# Substitutions in a minibinder against ribosomal protein bS6

The target was small ribosomal subunit protein bS6 from Anaerolineae.

Target sequence: MRTYELTFIVATDVNEEELNGVVSQVQGWVEESSGKVVKTDHWGRRRLAYSIAEFNEGHYVSLDCELEQKALPELERNLKLAAHMLRYLLIRVGE

Starting binder sequence: QINLDDIDVENLDDEEIVEIAKQLLKQLKKRYKGKKINNKIVKELLKSAGELTGPNVTEDDIAFYLRVILYRRKKEAKEKKKKKKKQ

Predicted structure:
């Protein structure tokens, strides 16, 4: 078990219900990988450094997670195929 | 070496953080002119930022990473101030 910060960006053309659905889906993938979501932090609507698919802003959400390294390939596979997700970033915290 | 600790992010707005992220990317490109920038190089340059997982091979990926790290530092600075105000 290691601590990770998973930050992801949801497209701004979704409503609040759809945004919450994406967040719940990501949380579920962490838990399905025998991980634990320690904290969910909504950073709100914020600018992108560079536009993605003509969006210049996104809904930023950050999860503090406990995961085993062997779980990451499947988690990242799911994240790459997620609807409404513009980008994700997975950082191992500590060391 | 680029040191994120030297950047005072506490009072920066969202557009200022984006501009600093773009400037840091330019500095990285100058230092590694003609070389491929990968996650290991980014980790070594930004030692306090944690370790990226997966492939982060494009300039857009690096700009996104810097944007996230700078915002995280701003948030941490705000939390440290709140703790000191409790005395």
């Amino acid at each position: 078990m290691r601590t990770y910060e998973l930050t992801f960006i949801v497209a701004t053309d979704v409503n609040e219900e759809e945004l919450n659905g994406v967040v719940s889906q990501v949380q579920g993938w962490v838990e399905e990988s025998s991980g634990k979501v320690v904290k969910t932090d909504h950073w709100g609507r914020r600018r992108l450094a560079y536009s993605i698919a003509e969006f210049n802003e996104g809904h930023y959400v950050s999860l503090d997670c406990e995961l085993e390294q062997k779980a990451l390939p499947e988690l990242e596979r799911n994240l790459k195929l997620a609807a409404h997700m513009l980008r994700y970033l997975l950082i191992r915290v500590g060391e | 070496q680029i040191n994120l600790d030297d950047i005072d992010v506490e009072n920066l707005d969202d557009e200022e953080i984006v501009e600093i992220a773009k400037q840091l990317l330019k500095q990285l490109k100058k230092r590694y002119k003609g070389k491929k920038i990968n996650n290991k190089i980014v980790k070594e340059l930004l030692k306090s930022a944690g370790e990226l997982t997966g492939p982060n091979v494009t300039e857009d990926d690096i700009a996104f990473y810097l944007r996230v790290i700078l915002y995280r530092r701003k948030k941490e600075a705000k939390e440290k101030k709140k703790k000191k105000k409790k005395q």

All structures and outcomes described here were computed rather than measured.

## Glu51 to Arg, Leu52 to Phe and Phe64 to Tyr

In the binder's loop, Glu51 formed a salt bridge and backbone hydrogen bond with target Arg92, and Leu52 touched target Leu89. Phe64, in helix 3, lay against target Ile9, Tyr60, Arg87, Tyr88 and Leu89. The candidate was disfavored by the calculation and could not be placed reliably. Charge reversal beside target Arg92 may have contributed.

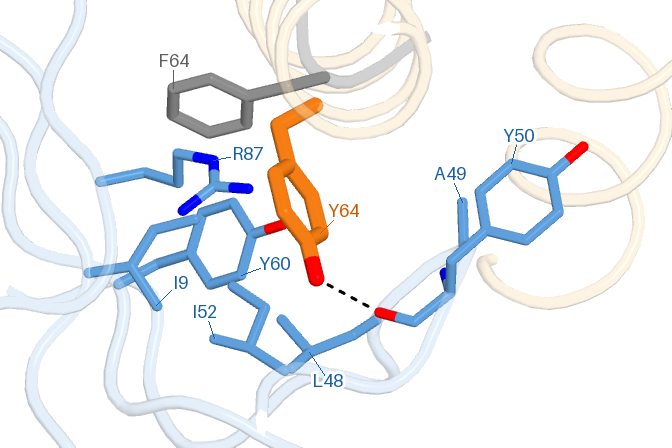
Phe64 to Tyr near target Ile9, Tyr60 and Arg87, with the old side chain gray, the new one orange and target residues blue. Dashes in these pictures mark polar contacts in a single prediction; the text follows the consensus of the predictions, so the two can differ.

## Glu51 to Pro, Phe64 to Trp and Ile69 to Lys

Binder Glu51 and Phe64 were replaced again, alongside Ile69 in helix 3, which lacked steady target contact. Predicted binding was weaker, with no dependable placement. Proline lacks both a charge and a backbone NH, so it plausibly disrupted pairing with target Arg92.

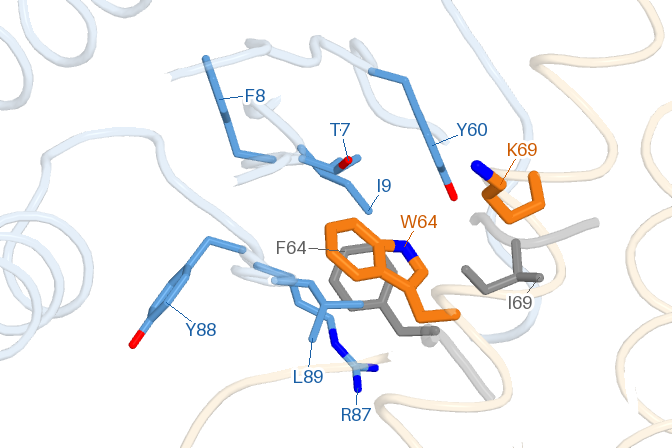
Phe64 to Trp and Ile69 to Lys, with target Ile9, Tyr60 and Leu89.

## Asp61 to Ser and Tyr71 to Leu

In helix 3, Asp61 formed a salt bridge with target Arg87, while Tyr71 touched target Trp43 and hydrogen-bonded to Arg46. The prediction was essentially unchanged, and the starting design was retained. Both polar interactions disappeared, but leucine preserved the packing, and a new hydrogen bond from binder Lys22 to target Ala49 may have compensated.

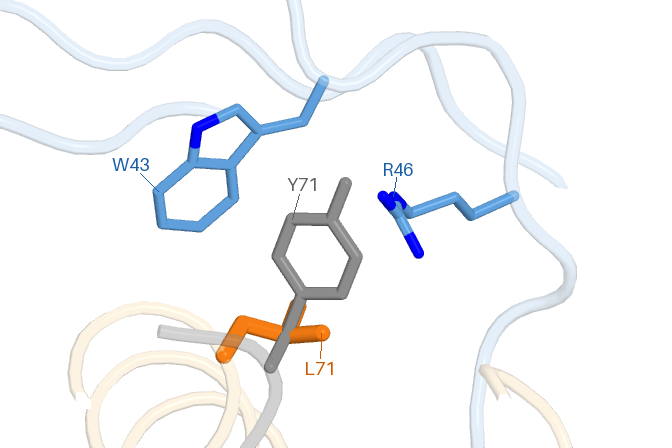
Tyr71 to Leu beside target Trp43 and Arg46.

## Glu15 to Tyr and Glu51 to Met

Binder Glu15, in helix 1, touched target Arg47, and Glu51 paired with target Arg92. The result was a predicted loss. The binding geometry was uncertain, although removing acids beside two arginines probably cost electrostatic attraction.

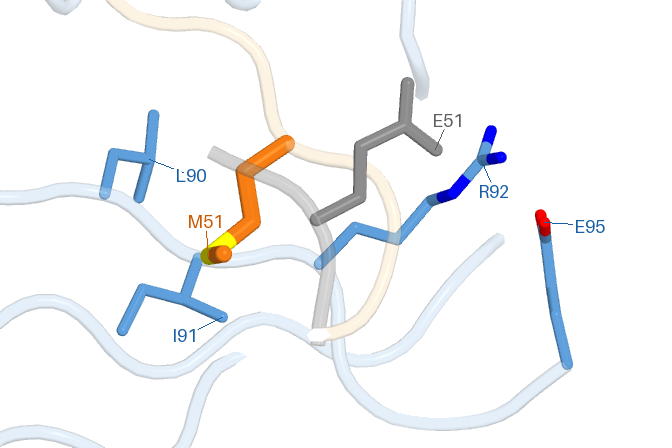
Glu51 to Met, overlaid on the earlier design's pose, near target Arg92 and Glu95.

## Leu52 to Met and Thr53 to Val

In the loop, Leu52 touched target Leu89, while Thr53 met target Tyr4 and hydrogen-bonded to Leu90. The modelled interface improved, making this the best design so far. Methionine additionally reached target Ile91; valine kept the backbone bond and added contact with target Arg92. Broader nonpolar packing apparently outweighed the lost hydroxyl bond.

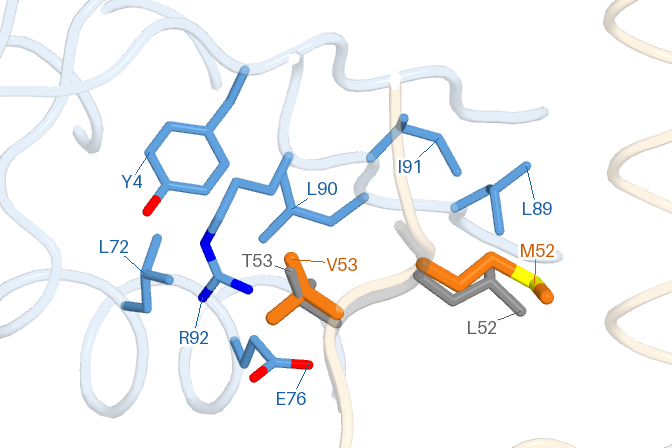
Leu52 to Met and Thr53 to Val, with target Tyr4, Leu89, Leu90 and Ile91.

## Glu51 to Asp, Asp60 to Ile and Lys74 to Glu

Binder Glu51 paired with target Arg92. In helix 3, Asp60 made polar contacts with target Tyr50 and Arg87, and Lys74 lay near target Arg46. This candidate was predicted to bind worse. Asp51 lost both bonds to the arginine, Ile60 offered only packing, and Glu74 made no steady contact. The lost polar interactions were a likely cause.

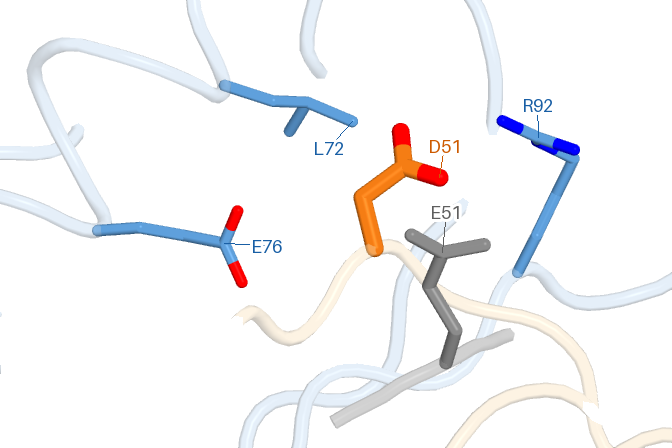
Glu51 to Asp near target Arg92, with the old binder overlaid on the new pose.

## Arg72 to Lys

Arg72, in helix 3, formed a salt bridge with target Glu5, touched Trp43 and hydrogen-bonded to Ser62. Predicted binding stayed about level, and the substitution was not kept. Lysine preserved the first two contacts, suggesting that either positive side chain sufficed.

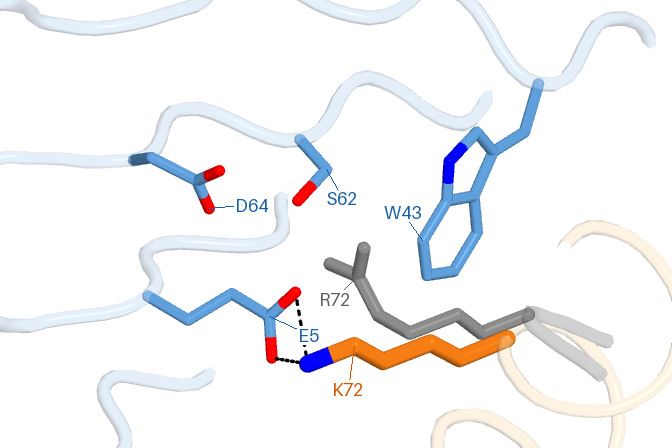
Arg72 to Lys with target Glu5, Trp43 and Ser62.

## Gly50 to Gln and Glu51 to Lys

Loop residue Gly50 grazed target Ile91 and Arg92, beside the salt bridge made by binder Glu51. A large predicted loss followed, without a reliable placement. Repulsion between lysine and target Arg92 was plausible, although glutamine's effect could not be separated.

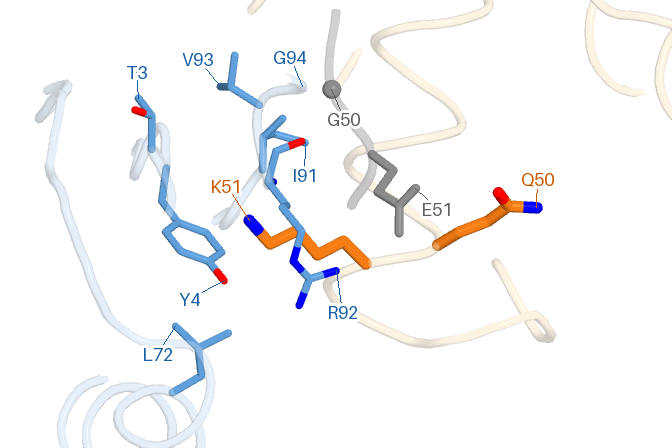
Gly50 to Gln and Glu51 to Lys, overlaid on the earlier design's pose, near target Ile91 and Arg92.

## Asp60 to Glu, Phe64 to Met and Arg72 to Lys

Binder Asp60 engaged target Tyr50 and Arg87, Phe64 covered the patch around target Ile9, and Arg72 paired with target Glu5. The calculation favored the combination, and all three were carried forward. Glu60 kept only packing contacts, Lys72 retained the salt bridge, and Met64 exchanged target Tyr60 for Thr7 and Tyr88. Flexible methionine may have fitted this patch better.

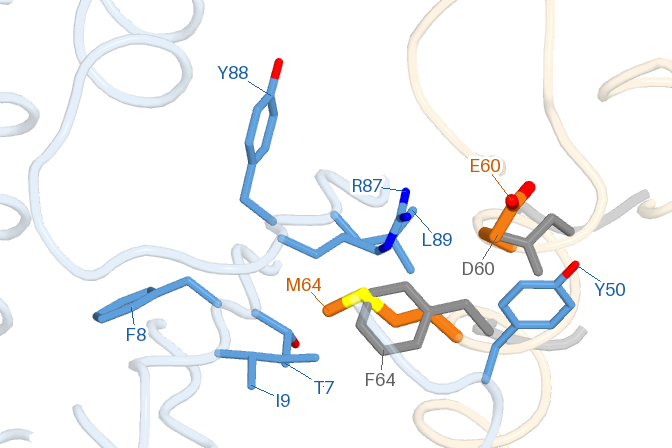
Phe64 to Met and Asp60 to Glu, with target Thr7, Ile9, Tyr50 and Arg87.

## Glu15 to Asp, Gly50 to Tyr and Arg67 to Tyr

Binder Glu15 paired with target Arg47, Gly50 made little contact, and Arg67 in helix 3 touched target Ala49 close to positively charged Arg46. Predicted binding was stronger, and this became the best design so far. Asp15 kept the salt bridge, binder Tyr50 met target Ile91 and Val93, and Tyr67 hydrogen-bonded to target Arg46 and touched Tyr60. Added packing and relief of repulsion could both have helped.

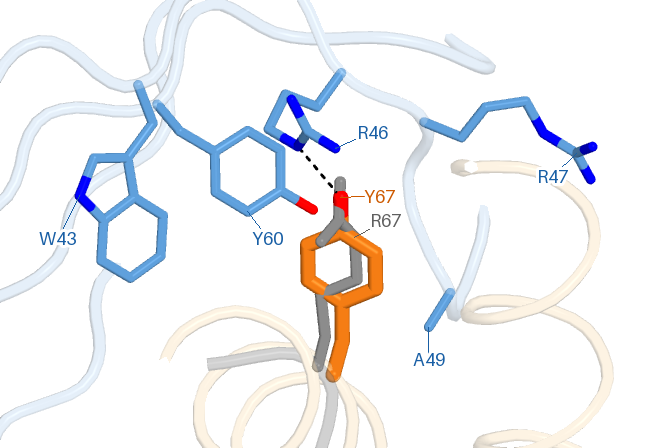
Arg67 to Tyr with target Arg46, Ala49 and Tyr60.

## Glu51 to Asp and Asp61 to Ala

Binder Glu51 and Asp61 formed salt bridges with target Arg92 and Arg87, respectively. The modelled interface deteriorated. Asp51 kept its bonds this time, whereas Ala61 lost the bridge. Because that loss had been tolerated with serine, the contacts did not fully explain the result.

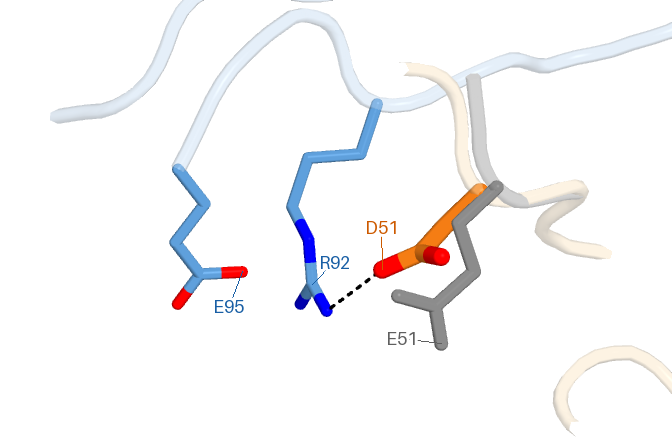
Glu51 to Asp with target Arg92 and Glu95.

## Val53 to Leu, Glu60 to Val and Met64 to Thr

Binder Val53 sat against target Tyr4, Leu72 and Leu90; Glu60 met target Tyr50 and Arg87; and Met64 covered the target's Ile9 patch. The calculation disfavored this candidate. Val60 kept its partners, but Leu53 retained only target Leu90, and Thr64 only target Arg87 and Leu89, suggesting a poorer fit at both sites.

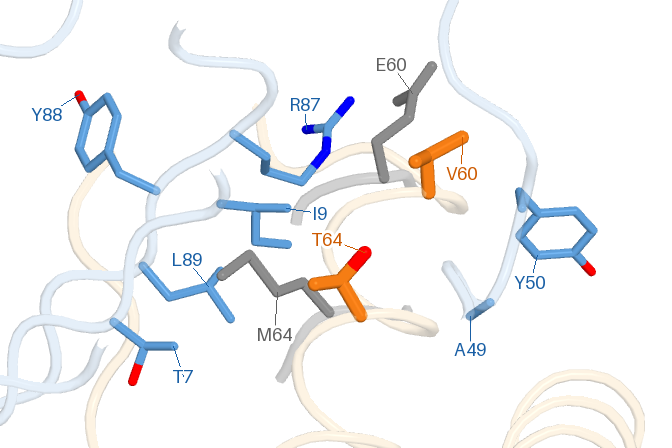
Met64 to Thr and Glu60 to Val, with target Ile9, Tyr50, Arg87 and Leu89.

## Tyr50 to Leu and Lys72 to Arg

Binder Tyr50 rested on target Ile91 and Val93, and Lys72 engaged target Glu5 and Trp43. The pair gave a predicted loss. Arginine preserved the contacts, whereas leucine shifted to target Leu89. Given the earlier equivalence of lysine and arginine, leucine was the likelier cause.

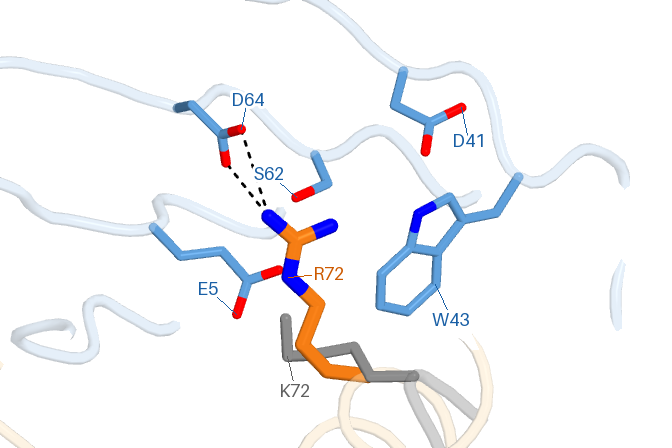
Lys72 to Arg with target Glu5 and Trp43.

## Leu45 to Phe and Ala49 to Glu

Binder Leu45, in helix 2, had no steady target contact, and loop residue Ala49 skimmed target Arg92 and Gly94. The candidate was predicted to bind better, and both substitutions were kept. Glu49 formed a backbone hydrogen bond with target Gly94, possibly extending the loop's pairing, while Phe45 stayed off the interface.

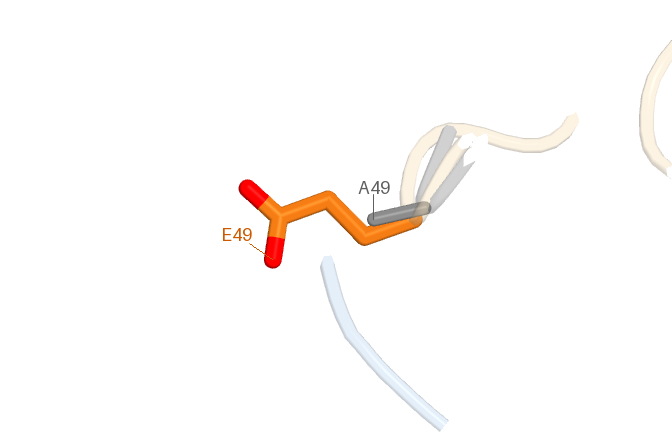
Ala49 to Glu, with no target residue close enough to be drawn.

## Asp15 to Pro, Tyr50 to His and Tyr65 to Glu

Binder Asp15 paired with target Arg47, binder Tyr50 touched target Ile91 and Val93, and Tyr65 in helix 3 covered target Leu89 and Ile91. Predicted binding was far weaker, and no reliable complex emerged. A charge against nonpolar residues, or proline's removal of a salt bridge, may have been responsible.

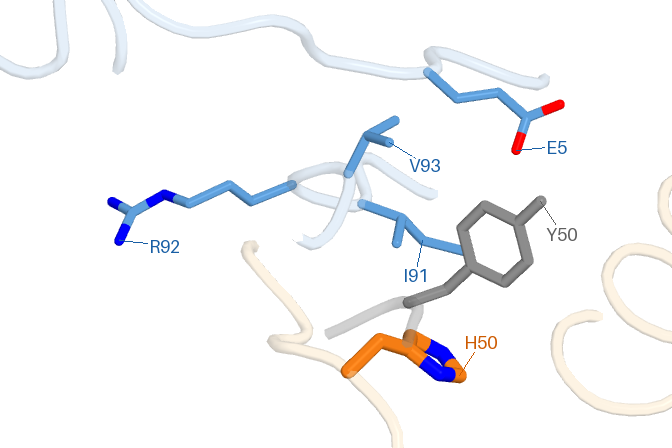
Binder Tyr50 to His near target Ile91 and Val93.

## Tyr50 to Asp

Binder Tyr50, lying against target Ile91 and Val93, was replaced alone. This brought a predicted gain and a new best design so far. Aspartate kept both contacts and hydrogen-bonded to the backbone of target Gly94, which binder Glu49 released. Binder Asp61 also regained its bridge to target Arg87. These polar interactions may explain why the ring was dispensable.

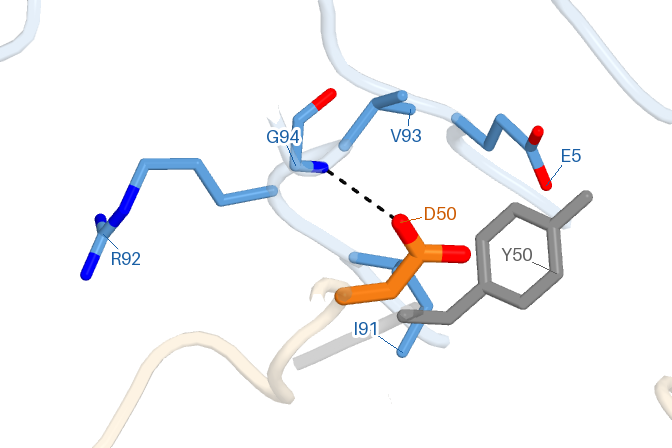
Binder Tyr50 to Asp with target Ile91, Val93 and Gly94.

## Glu49 to Ala, Val68 to Trp and Lys75 to Asn

Binder Glu49 now only grazed the target. In helix 3, Val68 touched target Trp43 and Leu89, and Lys75 formed a salt bridge with target Asp41. The modelled interface deteriorated. Ala49 touched target Gly94 and Trp68 added target Glu5, Thr7 and Ile91, but Asn75 made no steady contact. The lost bridge or tryptophan's bulk may have outweighed the additions.

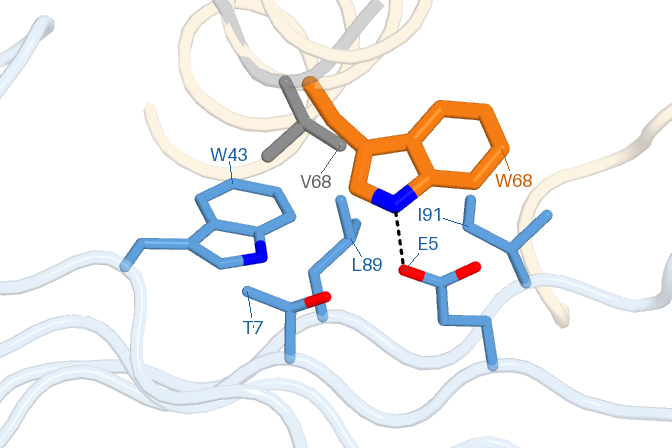
Val68 to Trp with target Glu5, Trp43 and Leu89.

## Met64 to Gly, Val68 to Ile and Lys75 to Arg

Binder Met64 covered the target's Ile9 patch, Val68 met target Trp43 and Leu89, and Lys75 paired with target Asp41. The candidate was predicted to bind worse. Ile68 and Arg75 preserved their positions' contacts, but glycine left the patch nearly bare and may also have destabilized the helix.

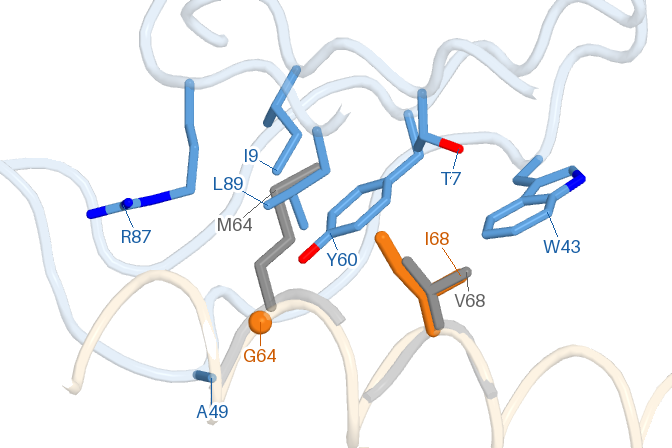
Met64 to Gly and Val68 to Ile, with target Thr7, Ile9, Trp43 and Leu89.

## The final design and the target's preferences

The best design overall was the one produced by Tyr50 to Asp. It was predicted to bind far better than the starting design, with a confidently modelled interface.

Final binder sequence: QINLDDIDVENLDDDEIVEIAKQLLKQLKKRYKGKKINNKIVKEFLKSEDEMVGPNVTEEDIAMYLYVILYKRKKEAKEKKKKKKKQ

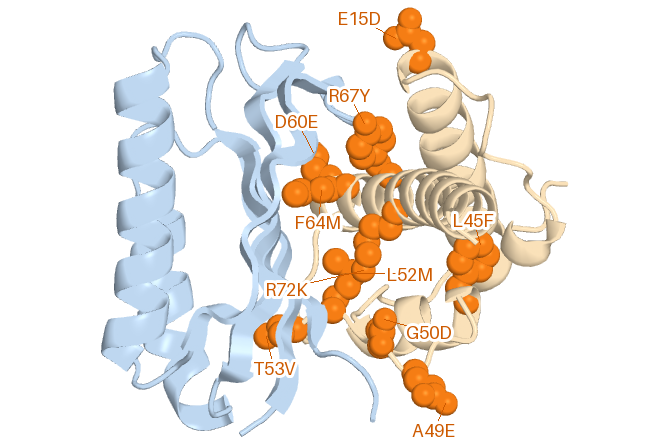
The final complex, with the target pale blue, the binder pale orange and side chains differing from the start as orange spheres.

The predictions favored a binder loop paired through its backbone with target Leu90 and Arg92. It carried a hydrogen-bonding Asp50, an acidic Glu51, and nonpolar Met52 and Val53. In helix 1, acidic Asp14 and Asp15 complemented target Arg46 and Arg47.

Along helix 3, the favored design placed hydrophobic Met64, Tyr65 and Val68 around target Leu89, and uncharged Tyr67 and Tyr71 beside target Arg46. Binder Asp61 paired with target Arg87, while positive side chains at 72 and 75 met target Glu5 and Asp41.

The calculation disfavored every candidate that replaced binder Glu51, as well as those with small residues or larger aromatics at 64, an acid at 65, or an uncharged residue at 75. These changes always came with other substitutions, so their individual costs remained inferences.